# Designing a nanobody against kynurenine formamidase

The target is kynurenine formamidase, an enzyme of tryptophan breakdown, from Mucorales fungi. Its site for the nanobody is built from helices and loops, and mixes aromatic and aliphatic side chains with charged ones.

Target sequence: MDITTHTFGAVDNPFKALDIYTPRTSTERTPLLVFIHGGAWRSEDKADHADLAEDLARKGFTVAAINYRLSLHEVPDQPPSVQHPAHIVDSLEAVEFLYRNPGRYDPSRIYLVGHSAGAHIAMMLVLDPTFKASYVRGIVGADGIYDIPLLVKTFPGYMDFIGQAFGLDKTKYLEASPVSKRASPIPPVLIVQSLEDTLIDVAQANAMANHLKSLNADVRLDTSVNGDHYEMLKTPEFVNLVTEFVREKERNC

Starting nanobody: QVQLQESGGGLVQAGGSLKLSCTASGLTIRYYNMGWFRQIARKKREFVASITGFRGDTNYLDSVKGRFIISRDDAKNTLYLQMNSLKPEDTAVYYCAAAKPFLSSTIVESYAYWGQGTQVTVSS

Structure prediction before any mutation:
């Protein structure tokens, strides 16, 4: 397996970098999976998920794991300079780089795989007309955040990370949520939710699935994967579900 | 099933040192904000030290800063608290805890998983 690191953007910035995992079996016809990490828009790095990227690559996919700028407090007691929609803008830039500069994969066969906050970003990339990556062939959301008002209502303490990423004006949270977006056409969507996740409950997955169904989208909700928020990514069941989804959609094209 | 198991408590003279350990199973501590809290009899649990998931940023109660060092060993899935220059006021039951991902590392309400505690007694 060949692993390469690339910078996307004008300046060498570790938050504007991606890793590409290319198995020896990859060709110019191989689908690309783009993994978008979570971390409440303020934590994690592409390298933290190398084991998942390798597991997916061993299924015969080329895999990219991307970074994006994080909402970090540069000055104590001041809001971060990086806030929504910067995480989405950077992720779009990364996916466009992969689309315009293909390695051993087919740029017409790009799938997004988002976890947690990364699932929010992935859904916004195809549902929000402002960011729409129209060449994306399918999306997997894993234990994702899709309805920010619902999240904060259910878990008021989550304002700690939501306020950091999106600001304190709650009246803007719905427009920042994929469940409010209606772009068309919508690629096929797989929503995966572990019922054992103690951070993100199934209400988020249900809200996203219901919204997509109301738009007549091709959506499947799967709750069979086990494990808490991070452990669910490490299961063979998750890797197998993503693999099955991609292979099914490739057969039907 | 998540389990947190503390060890290393005991009796020590003022000015002495102890190292507490907390071994986790059922979760990978690298991904979580991990913390040490202490409880003096009939009082609320008090934040002592934390280490954030991934980046490993540390926070300390002001009264222990410079004396206590939190660390983790990701390969052993084990959290540590090195306690130096111990004072009688440090006498308490010490708890290892794991927060829900990305919640504050310094407040007790953020913590979903708790060990059973280990007694530290500092004699004058």
């Amino acid at each position: 397996m060949d692993i390469t690191t690339h910078t996307f953007g004008a300046v060498d910035n570790p938050f504007k970098a991606l890793d590409i995992y290319t198995p020896r079996t990859s060709t110019e016809r191989t689908p690309l999976l783009v993994f978008i990490h979570g971390g409440a828009w303020r934590s994690e790095d592409k390298a933290d998920h190398a084991d998942l990227a390798e597991d997916l690559a061993r299924k015969g996919f080329t895999v990219a794991a991307i970074n994006y700028r994080l909402s970090l407090h540069e000055v104590p007691d001041q809001p971060p300079s990086v806030q929504h929609p910067a995480h989405i803008v950077d992720s779009l830039e990364a996916v466009e780089f992969l689309y315009r500069n293909p390695g051993r994969y087919d740029p017409s066969r790009i799938y997004l795989v988002g976890h947690s906050a990364g699932a929010h970003i992935a859904m916004m990339l195809v549902l929000d007309p402002t960011f729409k990556a129209s060449y994306v062939r399918g999306i997997v959301g894993a234990d994702g955040i899709y309805d920010i008002p619902l999240l904060v209502k259910t878990f008021p303490g989550y304002m700690d990370f939501i306020g950091q990423a999106f600001g304190l004006d709650k009246t803007k949270y719905l427009e920042a949520s994929p469940v409010s977006k209606r772009a068309s056409p919508i690629p096929p969507v797989l929503i995966v939710q572990s019922l054992e996740d103690t951070l993100i409950d199934v209400a988020q997955a249900n809200a996203m699935a219901n919204h997509l169904k109301s738009l007549n989208a091709d959506v499947r909700l799967d709750t069979s994967v086990n494990g808490d928020h991070y452990e669910m990514l490490k299961t063979p069941e998750f890797v197998n579900l993503v693999t099955e989804f991609v292979r099914e959609k490739e057969r039907n094209c | 099933q998540v389990q947190l198991q503390e060890s290393g408590g005991g009796l020590v003279q003022a000015g002495g040192s102890l190292k507490l350990s907390c071994t986790a199973s059922g979760l990978t501590i690298r991904y979580y904000n991990m913390g040490w809290f202490r409880q003096i009899a009939r009082k609320k649990r008090e934040f002592v030290a934390s280490i954030t998931g991934f980046r490993g940023d540390t926070n300390y109660l002001d009264s222990v800063k410079g004396r206590f060092i939190i660390s983790r060993d990701d390969a052993k899935n084990t959290l540590y608290l090195q306690m130096n220059s111990l004072k009688p006021e440090d006498t308490a039951v010490y708890y290892c805890a794991a927060a829900k991902p990305f919640l504050s590392s310094t407040i007790v309400e953020s913590y979903a998983y708790w060990g059973q505690g280990t007694q530290v007694t500092v004699s004058s």

All structures here are modeled, so read every effect on binding as a prediction rather than a measurement.

At the start, the binder's CDR1 loop meets target D48, Y230 and E231, and CDR2 lies against target E44, D48 and Y230. CDR3 reaches a largely hydrophobic patch that includes target Y158, F161 and L199. Residues are numbered sequentially along each chain, without an antibody numbering scheme.

Each design is made from the best one so far, called the reference, and compared with it.

## CDR1 and its charged neighbors

What does R30→K do to binding? Binder R30 forms a salt bridge with target D48.

Predicted binding holds steady, and the starting nanobody remains the reference. K30 makes the same bridge, so either positive side chain seems to serve.

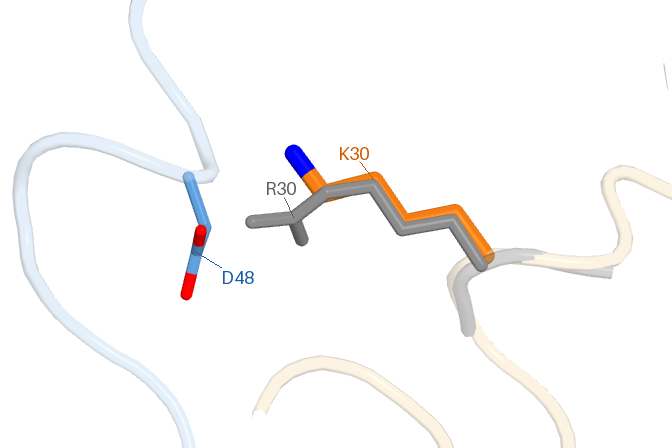
R30→K beside target D48, with the old side chain in gray, the new one in orange and the target residue in blue. Throughout, dashed lines are the polar contacts of just the one model drawn; some don't hold up in repeat predictions, and the text doesn't count them.

Does the binder bind the target better with T28→D? Binder T28 hydrogen-bonds to target E231 through its backbone.

No, it is predicted to bind about the same, and the mutation is dropped. D28 keeps the backbone bond and adds a salt bridge to target K234. That pairing may only just repay the cost of taking water away from the charges.

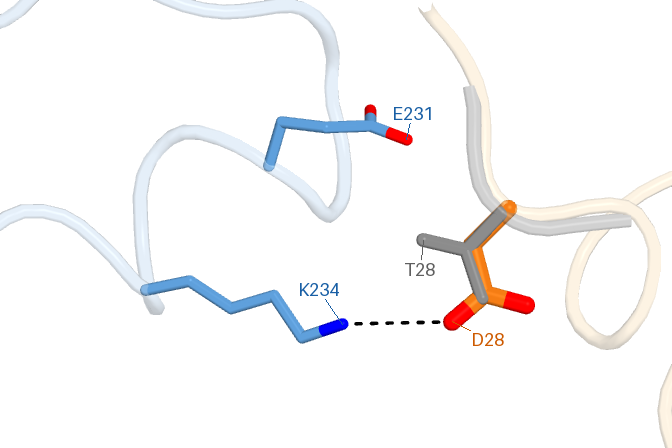
T28→D with target E231 and K234.

What consequence does G26→T/L27→D have for binding? Binder G26 and L27 each only graze target E231.

Predicted binding becomes stronger, and this design becomes the reference. T26 has no lasting contact, and D27 just brushes target K234. Elsewhere, binder R55 and K100 now rest against target L72 and L199 respectively, while the hydrogen bonds from binder Y32 to target E231 and from binder Y113 to target D228 disappear. The gain may come from a shift in how the nanobody sits, and neither mutation can be credited alone.

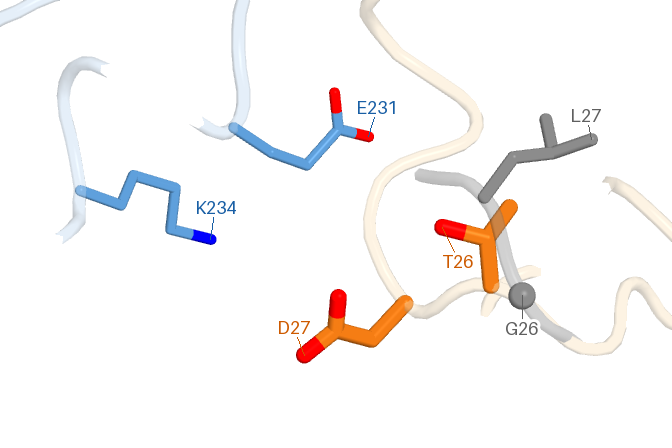
G26→T/L27→D with target E231 and K234, the old binder overlaid on the new pose.

## The rings around target Y230

Does Y31→H/F54→M make the binder bind better? Binder Y31 leans on target Y230, and binder F54 lies against target E44, D48 and Y230.

No, it is predicted to bind far worse, so the reference stands. No reliable pose emerges from which to read new contacts. Replacing both rings may remove too much packing around target Y230, but their shares cannot be separated.

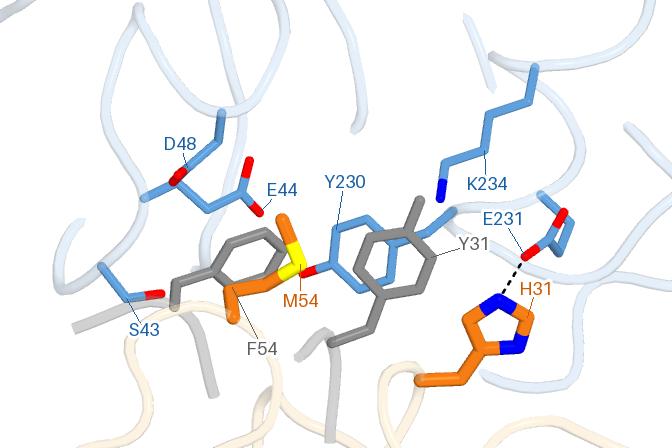
Y31→H/F54→M with target residues including E44, D48, Y230 and E231.

## CDR3 and the hydrophobic patch

What does F102→G do to binding? Binder F102 nestles among target G39, A40, Y158, F161, L199, I200 and H229, and its backbone hydrogen-bonds to target R42.

It weakens predicted binding and is not kept. G102 retains only the backbone bond. The likely cost is the lost nonpolar packing, perhaps along with a floppier loop.

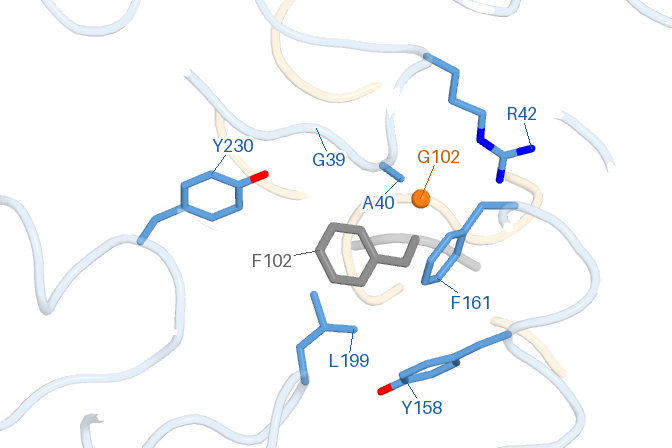
F102→G with target residues including R42, Y158, F161 and L199.

Does the binder bind the target better with P101→A? Binder P101 sits against target L199 and Y230.

Yes, it is predicted to bind far better, and this design is the new reference. A101 itself only skims target Y230, but its neighbors gain. Binder K100 forms a salt bridge with target D228. Binder F102 trades contact with target A40 for I145 and adds a backbone hydrogen bond to target Y230. Proline restricts the backbone, so removing it plausibly lets the loop settle more favorably.

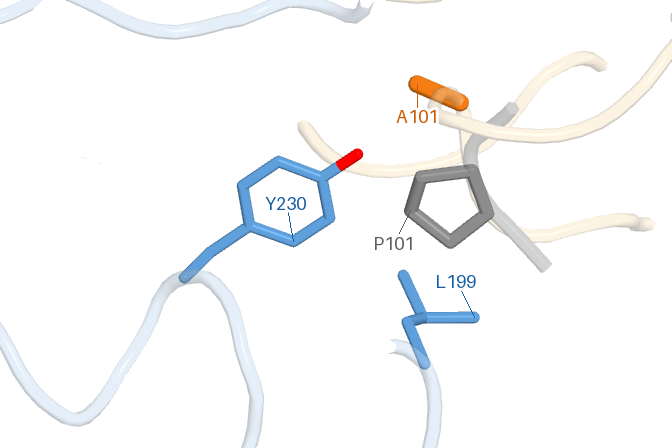
P101→A with target L199 and Y230.

## The CDR2 and CDR1 contacts

What consequence does F54→L/R55→G have for binding? Binder F54 spans target E44, D48 and Y230, while binder R55 lies along target S43 and L72.

Predicted binding becomes far weaker, and both mutations are discarded. L54 reaches only target E44, and G55 makes no stable contact. Binder Y31 also parts from target E231, while binder F102 loses its backbone bond to target R42 and its contact with I145. Trimming CDR2 appears to unsettle the other loops, though either mutation could be responsible.

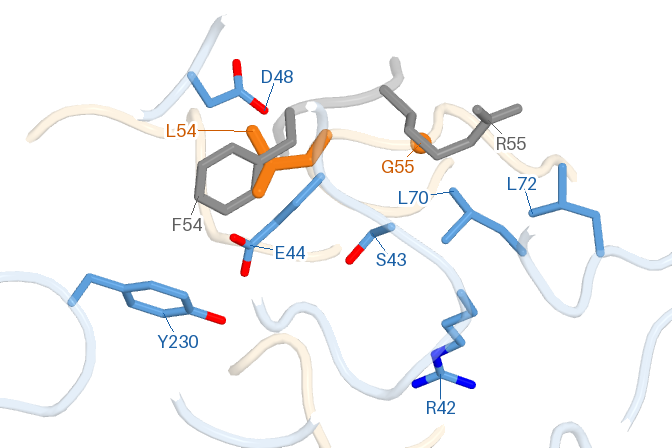
F54→L/R55→G with target residues including S43, E44, D48, L72 and Y230.

Does Y31→R/I107→N improve binding? Binder Y31 rests on target Y230 and E231, whereas binder I107, in CDR3, has no persistent target contact.

No, the design is predicted to bind far worse and is set aside. R31 still touches target Y230 and forms a salt bridge with E231, but it also lies near the positive target K234. Binder D27 likewise ends up near the negative target E231. N107 makes no lasting contact, binder F102 loses its packing with target I145 and its backbone bond to Y230, and binder L103 leaves target L199. Repulsion and a looser CDR3 may outweigh the new bridge, but neither mutation is tested alone.

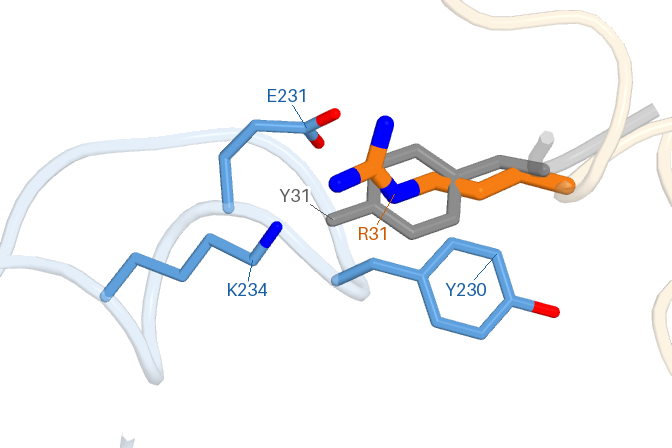
Y31→R with target Y230, E231 and K234.

## The patch around target F161

What does F102→L do to binding? Binder F102 now contacts target I145, Y158, F161, L199, I200 and H229, with backbone hydrogen bonds to R42 and Y230.

Nothing notable happens to predicted binding, so the reference keeps F102. L102 preserves both backbone bonds and still meets target Y158, F161 and L199. Taken with the glycine result, this suggests that hydrophobic bulk matters here more than an aromatic ring.

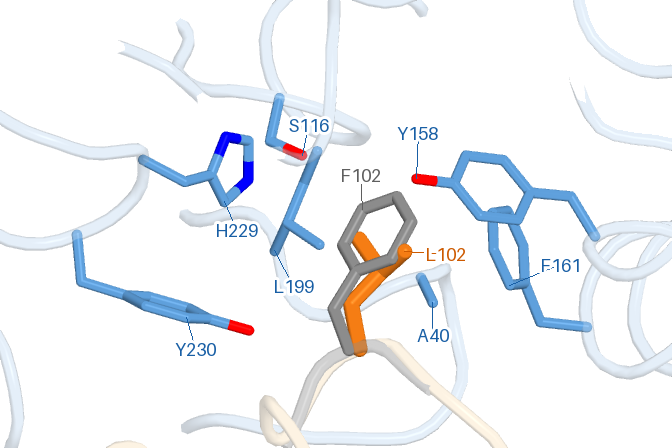
F102→L with target residues including Y158, F161, L199 and Y230.

## The surface at target E44, D48 and Y230

Does the binder bind the target better with F54→Y/S104→G? Binder F54 covers target E44, D48 and Y230, and binder S104, in CDR3, lightly touches target R42 and D160.

No, predicted binding is far worse, and the reference is unchanged. The design has no dependable pose, so contacts cannot show whether the added hydroxyl or a more flexible CDR3 is responsible.

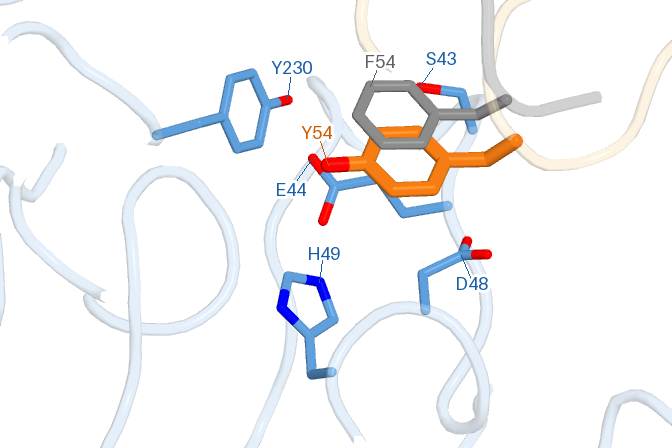
F54→Y with target S43, E44, D48, H49 and Y230.

Does F54→Y alone make the binder bind better? It adds just a hydroxyl to the ring that meets target E44, D48 and Y230.

No, this design is also predicted to bind far worse and is dropped. Again no reliable pose appears, so tyrosine is enough to cause a large loss without S104→G. Its hydroxyl may lack room or a well-placed hydrogen-bond partner.

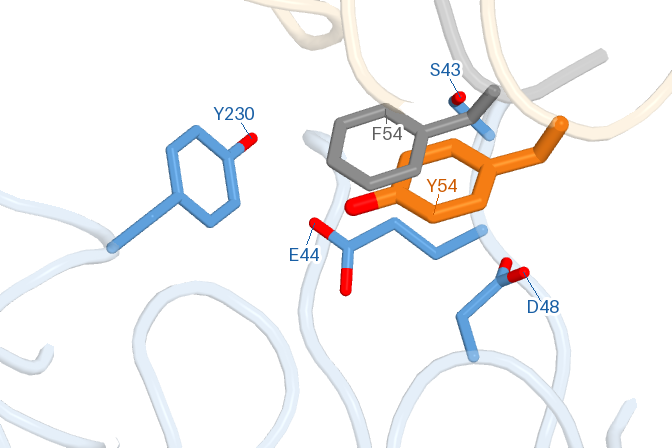
F54→Y with target S43, E44, D48 and Y230.

What consequence does F54→L have on its own? A branched side chain replaces the ring lying against target E44, D48 and Y230.

Computed binding becomes far weaker, and F54 stays. Even with binder R55 present, no trustworthy pose results. Hydrophobicity alone seems insufficient here, perhaps because leucine lacks the ring's reach and flat face.

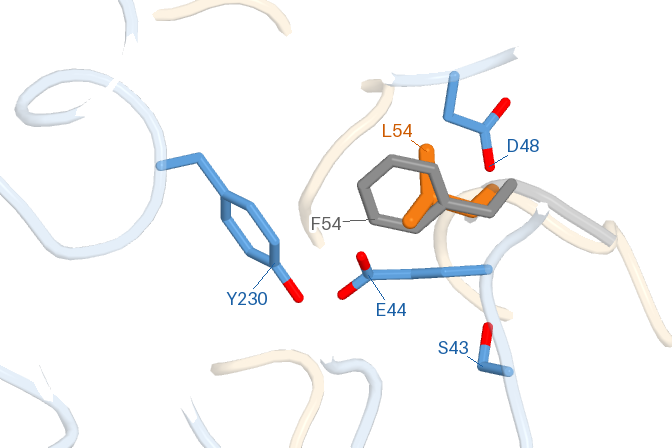
F54→L with target S43, E44, D48 and Y230.

## Contacts from CDR1 and CDR3

What does R30→K/A101→I do to binding? In the current reference, binder R30 has no stable target contact, and binder A101 only grazes target Y230.

It strengthens predicted binding, and both mutations enter the reference. K30 forms a salt bridge with target D48. The backbone of I101 hydrogen-bonds to target R42, while that of binder F102 lets go of it. Binder K100 exchanges its bridge to target D228 for a hydrogen bond to the backbone of target T198. Binder F102 and L103 gain contact with target A40 and G157 respectively, and binder Y31 loses its packing with target E231.

Since I101 bonds through its backbone, its side chain may act by reshaping CDR3. R30→K makes little difference in the starting nanobody, but the setting has changed, so the credit stays with the pair.

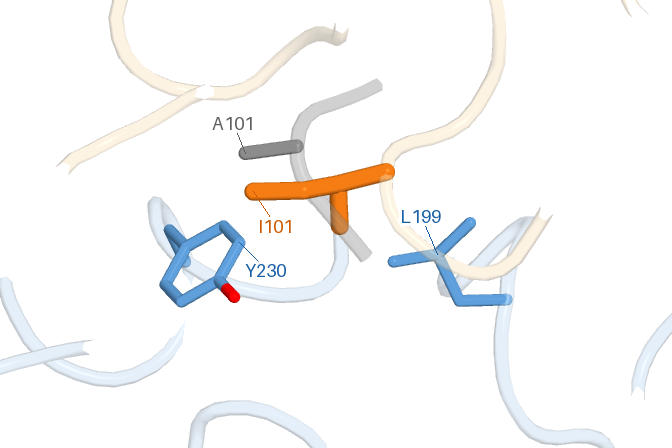
A101→I with target L199 and Y230.

## CDR2 beside target Y230

Does the binder bind the target better with F54→W? Binder F54 still rests against target E44, D48 and Y230.

No, predicted binding is about the same, and the reference keeps F54. W54 touches the same target residues. Binder Y31 gains packing and a hydrogen bond with target E231, and binder I101 meets target Y230, without a clear net benefit. Tryptophan probably supplies a similar flat face, which argues against size alone as tyrosine's problem.

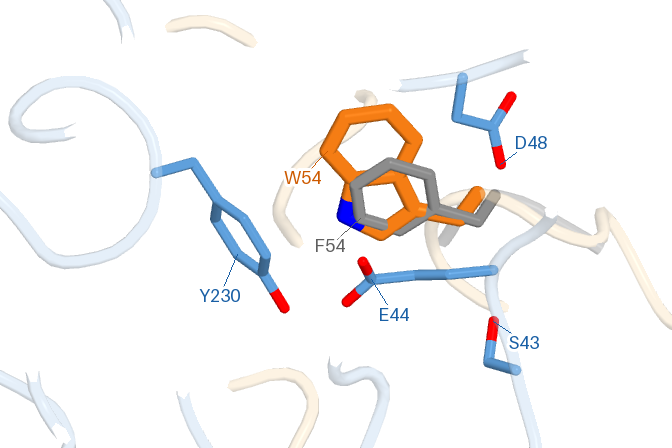
F54→W with target S43, E44, D48 and Y230.

## The whole interface

The best design carries G26→T/L27→D/R30→K/P101→I and is predicted to bind far better than the starting nanobody, with a confidently modeled interface.

Final sequence: QVQLQESGGGLVQAGGSLKLSCTASTDTIKYYNMGWFRQIARKKREFVASITGFRGDTNYLDSVKGRFIISRDDAKNTLYLQMNSLKPEDTAVYYCAAAKIFLSSTIVESYAYWGQGTQVTVSS

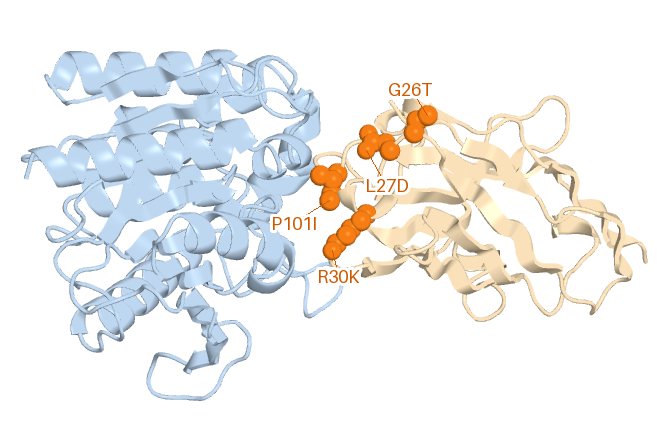
The final complex, with the target in pale blue, the binder in pale orange and the side chains that differ from the start as orange spheres.

In CDR3, the predictions favor a bulky hydrophobic residue at binder position 102, facing target Y158, F161 and L199. Phenylalanine and leucine both serve, while glycine falls short. At position 101 they favor replacing proline, with alanine or, alongside K30, isoleucine. Binder K100 and L103 extend this loop's packing, and its backbone bonds to target R42.

In CDR2, they favor phenylalanine or tryptophan at position 54, against target E44, D48 and Y230. Tyrosine and leucine are strongly disfavored there, and methionine fares poorly in its only test, paired with Y31→H.

In CDR1, they favor T26 with D27, a lysine at position 30 that reaches target D48, and keeping Y31, which in the best design lies on target Y230 and hydrogen-bonds to K234. They give no support to adding salt bridges for their own sake near target E231 and K234, where a charge that attracts one can repel the other.